The starting design is a 64-residue minibinder that lies along an exposed strand of its target, an OsmC family protein from Actinomycetes.

Target sequence: MTELWVQRTGTRRYTGQSSRGAEVLIGSEDVEGVFTPGELLKIALAACTGMSSDRPLSRRLGDDYDATVRVSGAADRENELYPRLDEILQVDMSELDAEAVERLLVVVERAVDRVCTVGRTLKAGTEVTLAIETD

Starting design: DENTLYLSQLKSGLFLAYRRTPDGKRENYYIPLDPDVEYTIEEAAEIFRDMMGAEVIIVSPDDD

Binder residues N28 and Y30 form backbone hydrogen bonds with the target's V91 and L89. On one side, the binder's helix sets I47, F48, M51 and M52 against the target's sheet around I88. On the other, the binder's L10, L14 and L16 meet a target helix between V101 and E109. All structures and effects described here come from computation, not from experiment.

## F48A and M51F

Does binding get better or worse with F48A and M51F in the binder's helix? Worse, the prediction says. F48 originally rests on the target's I88, while M51 spans two target strands. The variant cannot be placed reliably, so its contacts are unknown, though losing one ring and stiffening a flexible side chain could spoil the fit. The starting design remains the current lead.

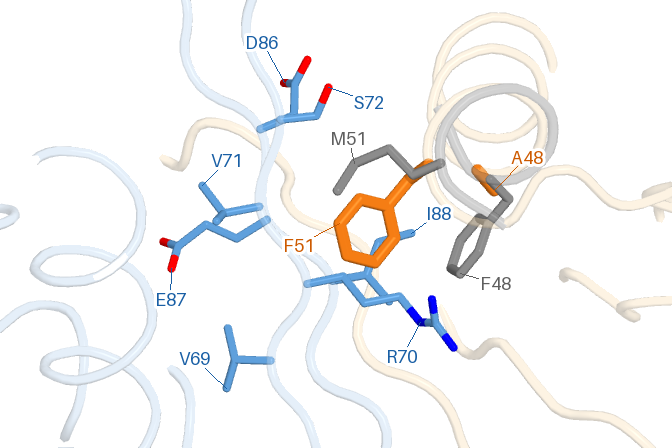
F48A and M51F overlaid on the earlier pose near target R70, D86 and I88, with old side chains gray, new ones orange and target residues blue. In every panel, a dashed line is a polar contact in that particular model; only those that persist from model to model count as bonds in the text.

## Y30A and P32F

Do Y30A and P32F, in the binder's pairing strand, help, hurt or make no difference? They help predicted binding greatly. The pose shifts: Y29 and I31 take over the backbone bonds to target V91 and L89, and Y29 also meets target M93. A30 only grazes the target, where tyrosine lay against L89 and L105, and F32 contacts target D86 where proline met E87. The new strand alignment may explain the gain, though neither substitution is tested alone. Both carry forward in the current lead.

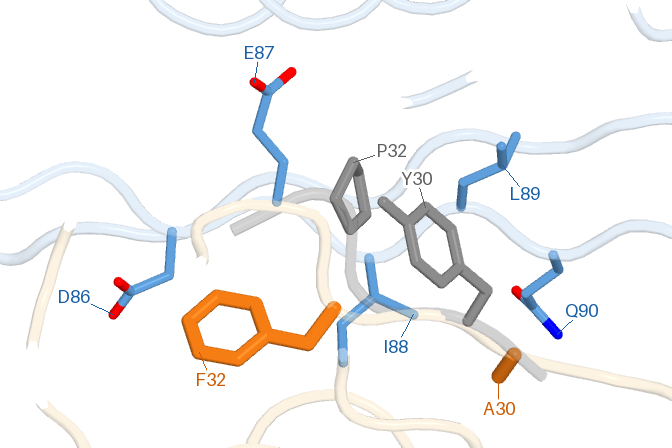
Y30A and P32F beside target D86 to Q90, with the old binder overlaid on the new pose.

## L14V and F48V

Does a variant with L14V and F48V retain, exceed or fall short of the current lead's binding? It is predicted to fall far short. L14 reaches from a binder strand to target L105 and E109, and F48 covers target I88. No dependable pose emerges, but the shorter valines may fail to reach those surfaces.

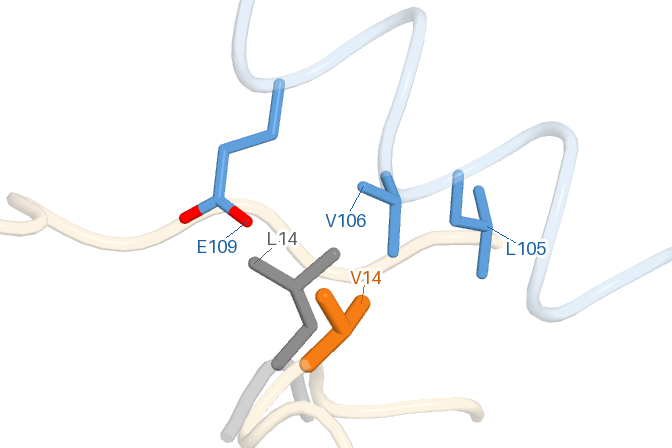
L14V near target L105, V106 and E109.

## L33Y and F48I

Do L33Y and F48I make the binder stick better? No, predicted binding is worse. Loop residue 33 trades contact with the target's nonpolar L89 for E109, and I48 only brushes target I88. Poorer hydrophobic packing plausibly outweighs a new contact between binder L16 and target V101.

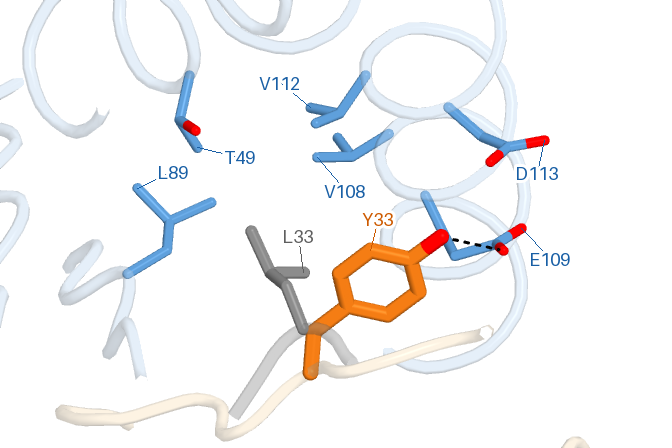
L33Y among target L89, V108 and E109.

## S12N and Y39N

Is binding better or worse with the loop substitutions S12N and Y39N? Most likely neither, by the prediction. Residue 12 stays marginal to the interface. N39 keeps a hydrogen bond to target R84 but loses tyrosine's packing there and its bond to target D86. The contacts do not explain why this costs so little. Neither substitution is kept.

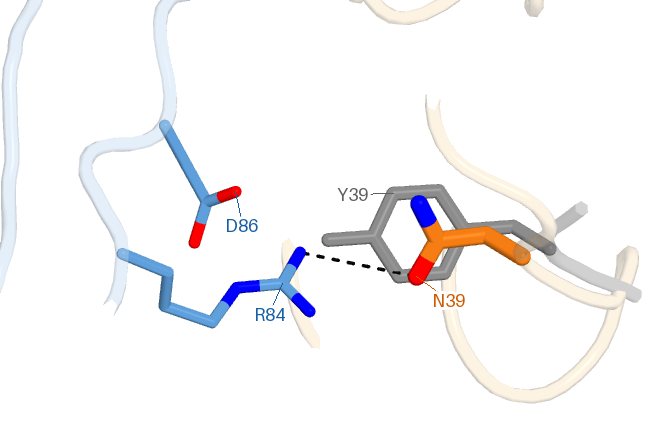
Y39N beside target R84 and D86.

## L14V and M51R

How do L14V and M51R rate: helpful, harmful or neutral? Very harmful to computed binding. In the current lead, L14 touches the target helix and M51 lies across target R70, V71, S72, D86 and I88. The variant's placement is uncertain. A shortened residue 14, a positive charge near R70, or both could be responsible.

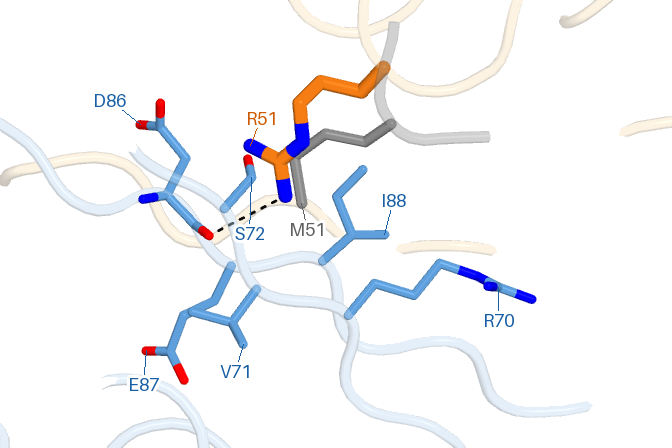
M51R near target R70, S72, D86 and I88.

## F32M and M52L

With F32M and M52L, is the current lead's binding matched, exceeded or missed? Exceeded, according to the prediction. Strand residue 32 gives up target D86 and just skims E87. In the helix, L52 contacts only target I88, where methionine also reached R70 and Q90. Leucine may suit that nonpolar spot, but the reduced contacts do not readily explain the gain. This variant becomes the current lead.

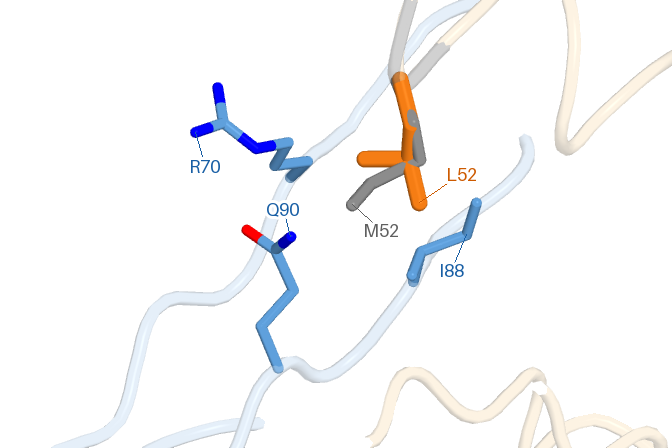
M52L beside target R70, I88 and Q90.

## Y29R and L33A

Would Y29R and L33A tighten the binder's hold? No, it is expected to weaken sharply. R29 lies against target Q90, losing tyrosine's backbone bond to V91 and its contacts with M93 and V101. A33 no longer reaches target L89 or V108. Binder I31 also loses its backbone bond, suggesting that these hydrophobic loop residues help keep the strands paired.

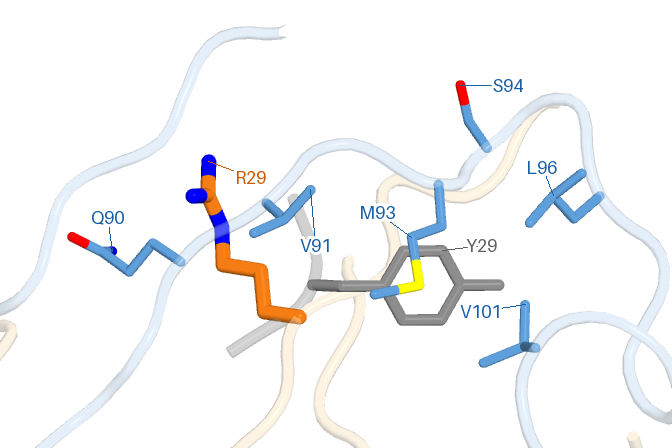
Y29R near target Q90, V91, M93 and V101.

## Y39A and L52Y

Which way does binding move with Y39A and L52Y? It gets much worse in the model. A39 has no lasting contact, whereas tyrosine packed against and hydrogen-bonded to target R84 and D86. Y52 keeps target I88 and adds R70 and a hydrogen bond to Q90, while binder L33 leaves the target helix. The additions apparently cannot offset the losses.

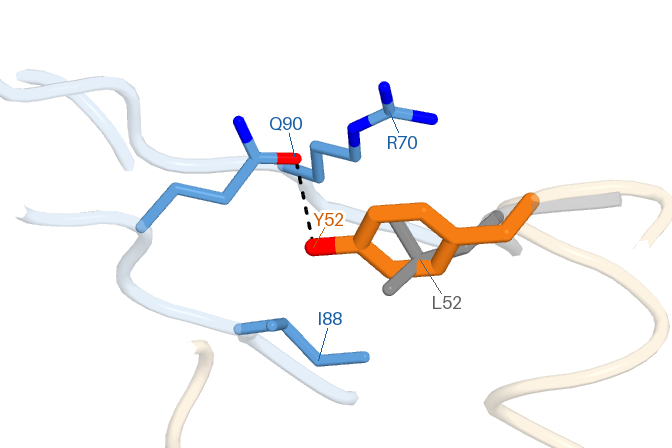
L52Y against target R70, I88 and Q90.

## A30L and P35M

Are A30L and P35M a help, a hindrance or neutral? A large hindrance to predicted binding. L30 presses more fully on target I88 and Q90, but loop residue 35 loses target E109, and binder L33 parts from V108 and E109. Extra bulk on the strand or loss of the rigid proline may displace this loop.

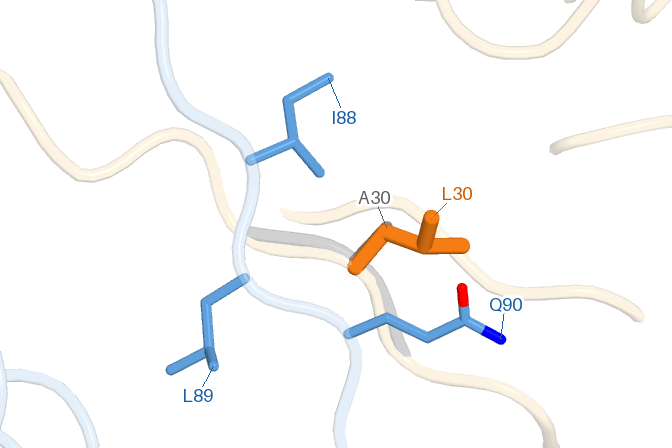
A30L beside target I88, L89 and Q90.

## S12V and Y39E

Does the S12V and Y39E variant equal, beat or trail the current lead? It trails far behind in modelled binding. Residue 12 loses its faint contact with target V106. E39 forms a salt bridge with target R84 but gives up tyrosine's packing and its bond to D86. A carboxylate may be a poor match for a site that includes an acidic residue.

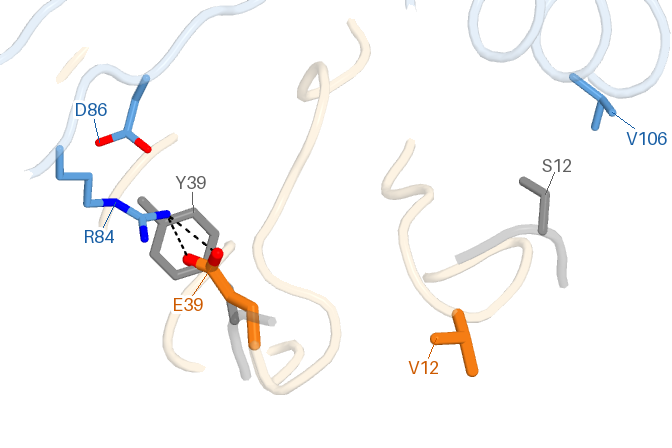
Y39E and S12V with target R84, D86 and V106.

## Y29V and D34R

Do Y29V and D34R improve attachment to the target? No, predicted binding is far worse. V29 keeps the backbone bond to target V91 and the contact with M93, but misses V101. In the loop, D34's salt bridge to target K123 gives way to two neighboring positive charges, which probably repel.

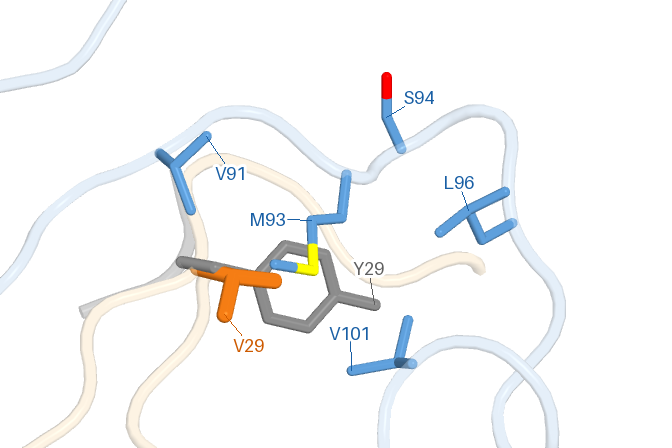
Y29V near target V91, M93 and V101.

## I47H and M51Y

Is binding stronger or weaker with I47H and M51Y in the helix? Much weaker, as computed. H47 keeps target D86 and adds I88. Y51 hydrogen-bonds to the backbone of target V71 but loses D86, and binder L33 comes off the target helix. The polar rings may fit the sheet only at a cost elsewhere.

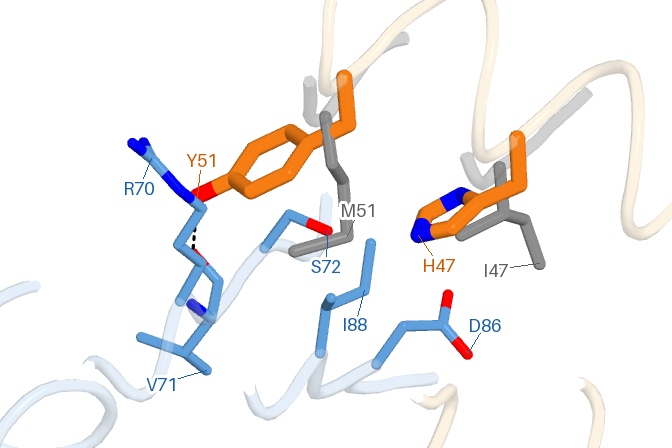
M51Y and I47H against target R70, V71, S72, D86 and I88.

## M51Y and L52G

Does pairing M51Y with L52G help, hurt or change nothing? It hurts predicted binding badly. Y51 hydrogen-bonds to the target backbone at R70 and D86 but packs less widely than methionine, and G52 loses target I88. Glycine may also destabilize the binder's helix.

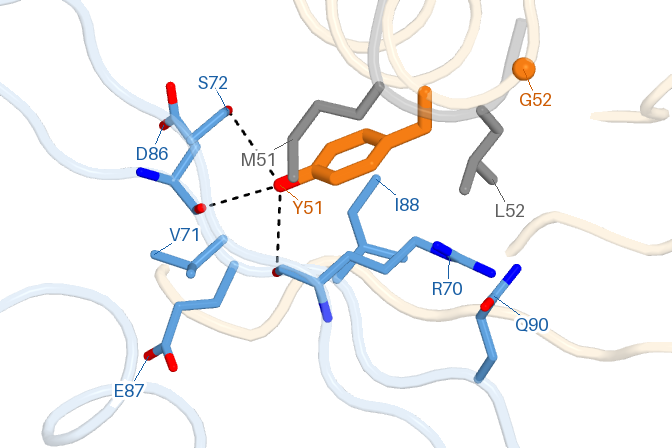
M51Y and L52G near target R70, D86, I88 and Q90.

## R26E and D34E

Do R26E and D34E preserve, raise or lower binding? They lower it steeply in the prediction. Strand residue 26 remains peripheral, near target S94. E34 loses aspartate's salt bridge to target K123 and sits close to the negative E87, while binder L33 loses target V108 and E109. Side-chain length may matter here even when charge is conserved.

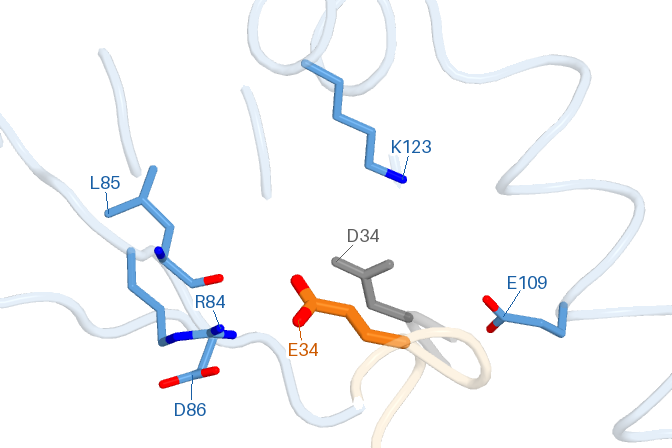
D34E with target R84, D86, E109 and K123.

## L14F and Y39H

Does the binder hold on better with L14F and Y39H? No, modelled binding is worse. F14 adds target V106 to leucine's contacts, and binder S12 gains hydrogen bonds to target E102. However, H39 keeps target R84 without D86, and binder L33 loses target L89 and V108. Those losses may count for more.

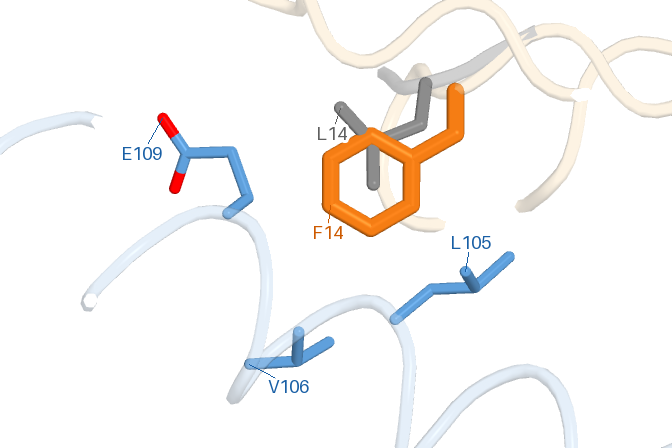
L14F against target L105, V106 and E109.

## D34Y and Y39N

Should binding improve or decline with D34Y and Y39N? It is predicted to decline. Y34 replaces the salt bridge with packing against target K123 and E87, plus a hydrogen bond to E87. N39 again bonds only to target R84. Since Y39N was tolerated earlier, suspicion falls on D34Y, although that was a different background and pairing.

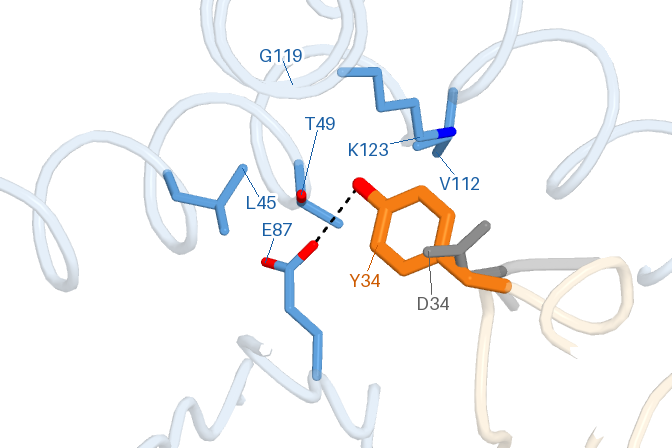
D34Y near target E87, V112 and K123.

## Y29A and L52F

Are Y29A and L52F beneficial, damaging or neutral? Strongly damaging to computed binding. A29 retains the backbone bond to target V91 and touches M93, but loses V101. F52 spreads over target R70, I88 and Q90. Backbone pairing alone may be insufficient at 29, or the ring at 52 may be too bulky.

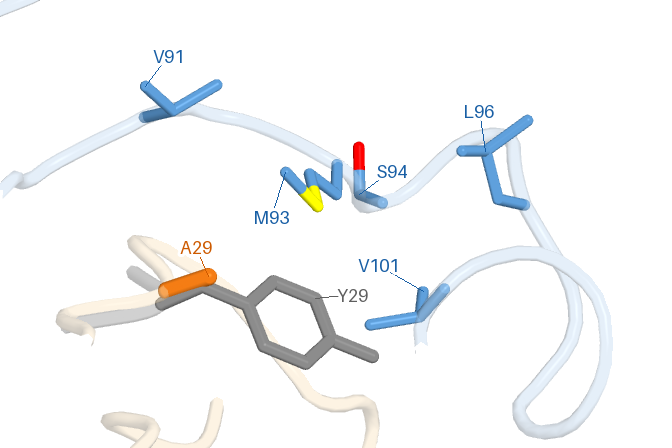
Y29A beside target V91, M93 and V101.

## Y29F and L52W

Does the Y29F and L52W variant keep up with, surpass or fall short of the current lead? Its predicted binding falls far short. F29 contacts target M93 and S94, losing V101 and the backbone bond to V91. W52 adds target R70 and Q90. The missing hydroxyl could matter, or the large tryptophan could disturb the strand pairing from a distance.

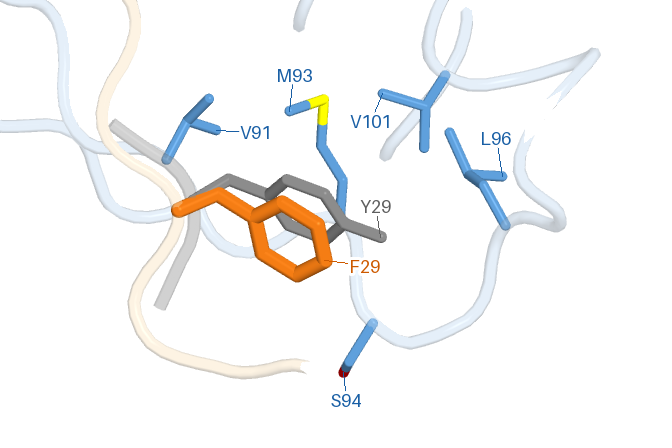
Y29F near target V91, M93, S94 and V101.

## What does this target want from a binder?

The best design carries Y30A, P32M and M52L. It has a confidently modelled interface and is predicted to bind far better than the start.

Its sequence: DENTLYLSQLKSGLFLAYRRTPDGKRENYAIMLDPDVEYTIEEAAEIFRDMLGAEVIIVSPDDD

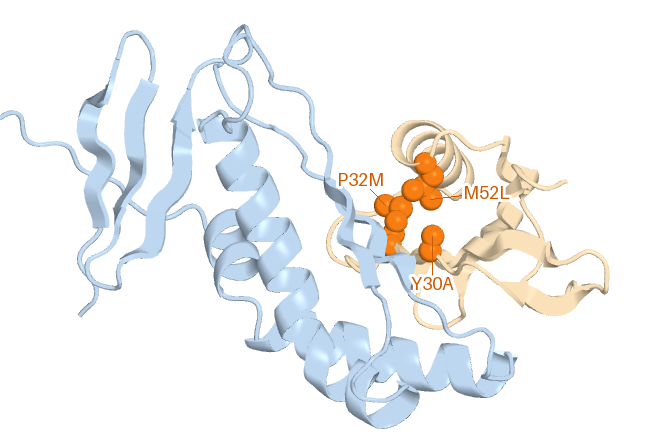
The final complex, with the target pale blue, the binder pale orange and side chains that differ from the start as orange spheres.

The predictions favor backbone pairing of binder residues 29 and 31 with target V91 and L89, with a small residue at 30 and no proline at 32. Toward the target helix, they favor tyrosine at 29, reaching M93 and V101, and aliphatic side chains at 14, 31 and 33, covering L105, V108 and E109. On the target's sheet, they favor the binder's nonpolar I47, F48, flexible M51 and compact L52 around D86 and I88. The preferred polar contacts join binder D34 to target K123, and binder Y39 to target R84 and D86, although asparagine at 39 is tolerated once.

Because substitutions come in pairs, these preferences are inferences. The predictions argue against shrinking binder positions 14, 29 or 48, placing rings at 51 or 52, and replacing the aspartate at 34. They also disfavor gaining local contacts while L33 is drawn away from the target helix.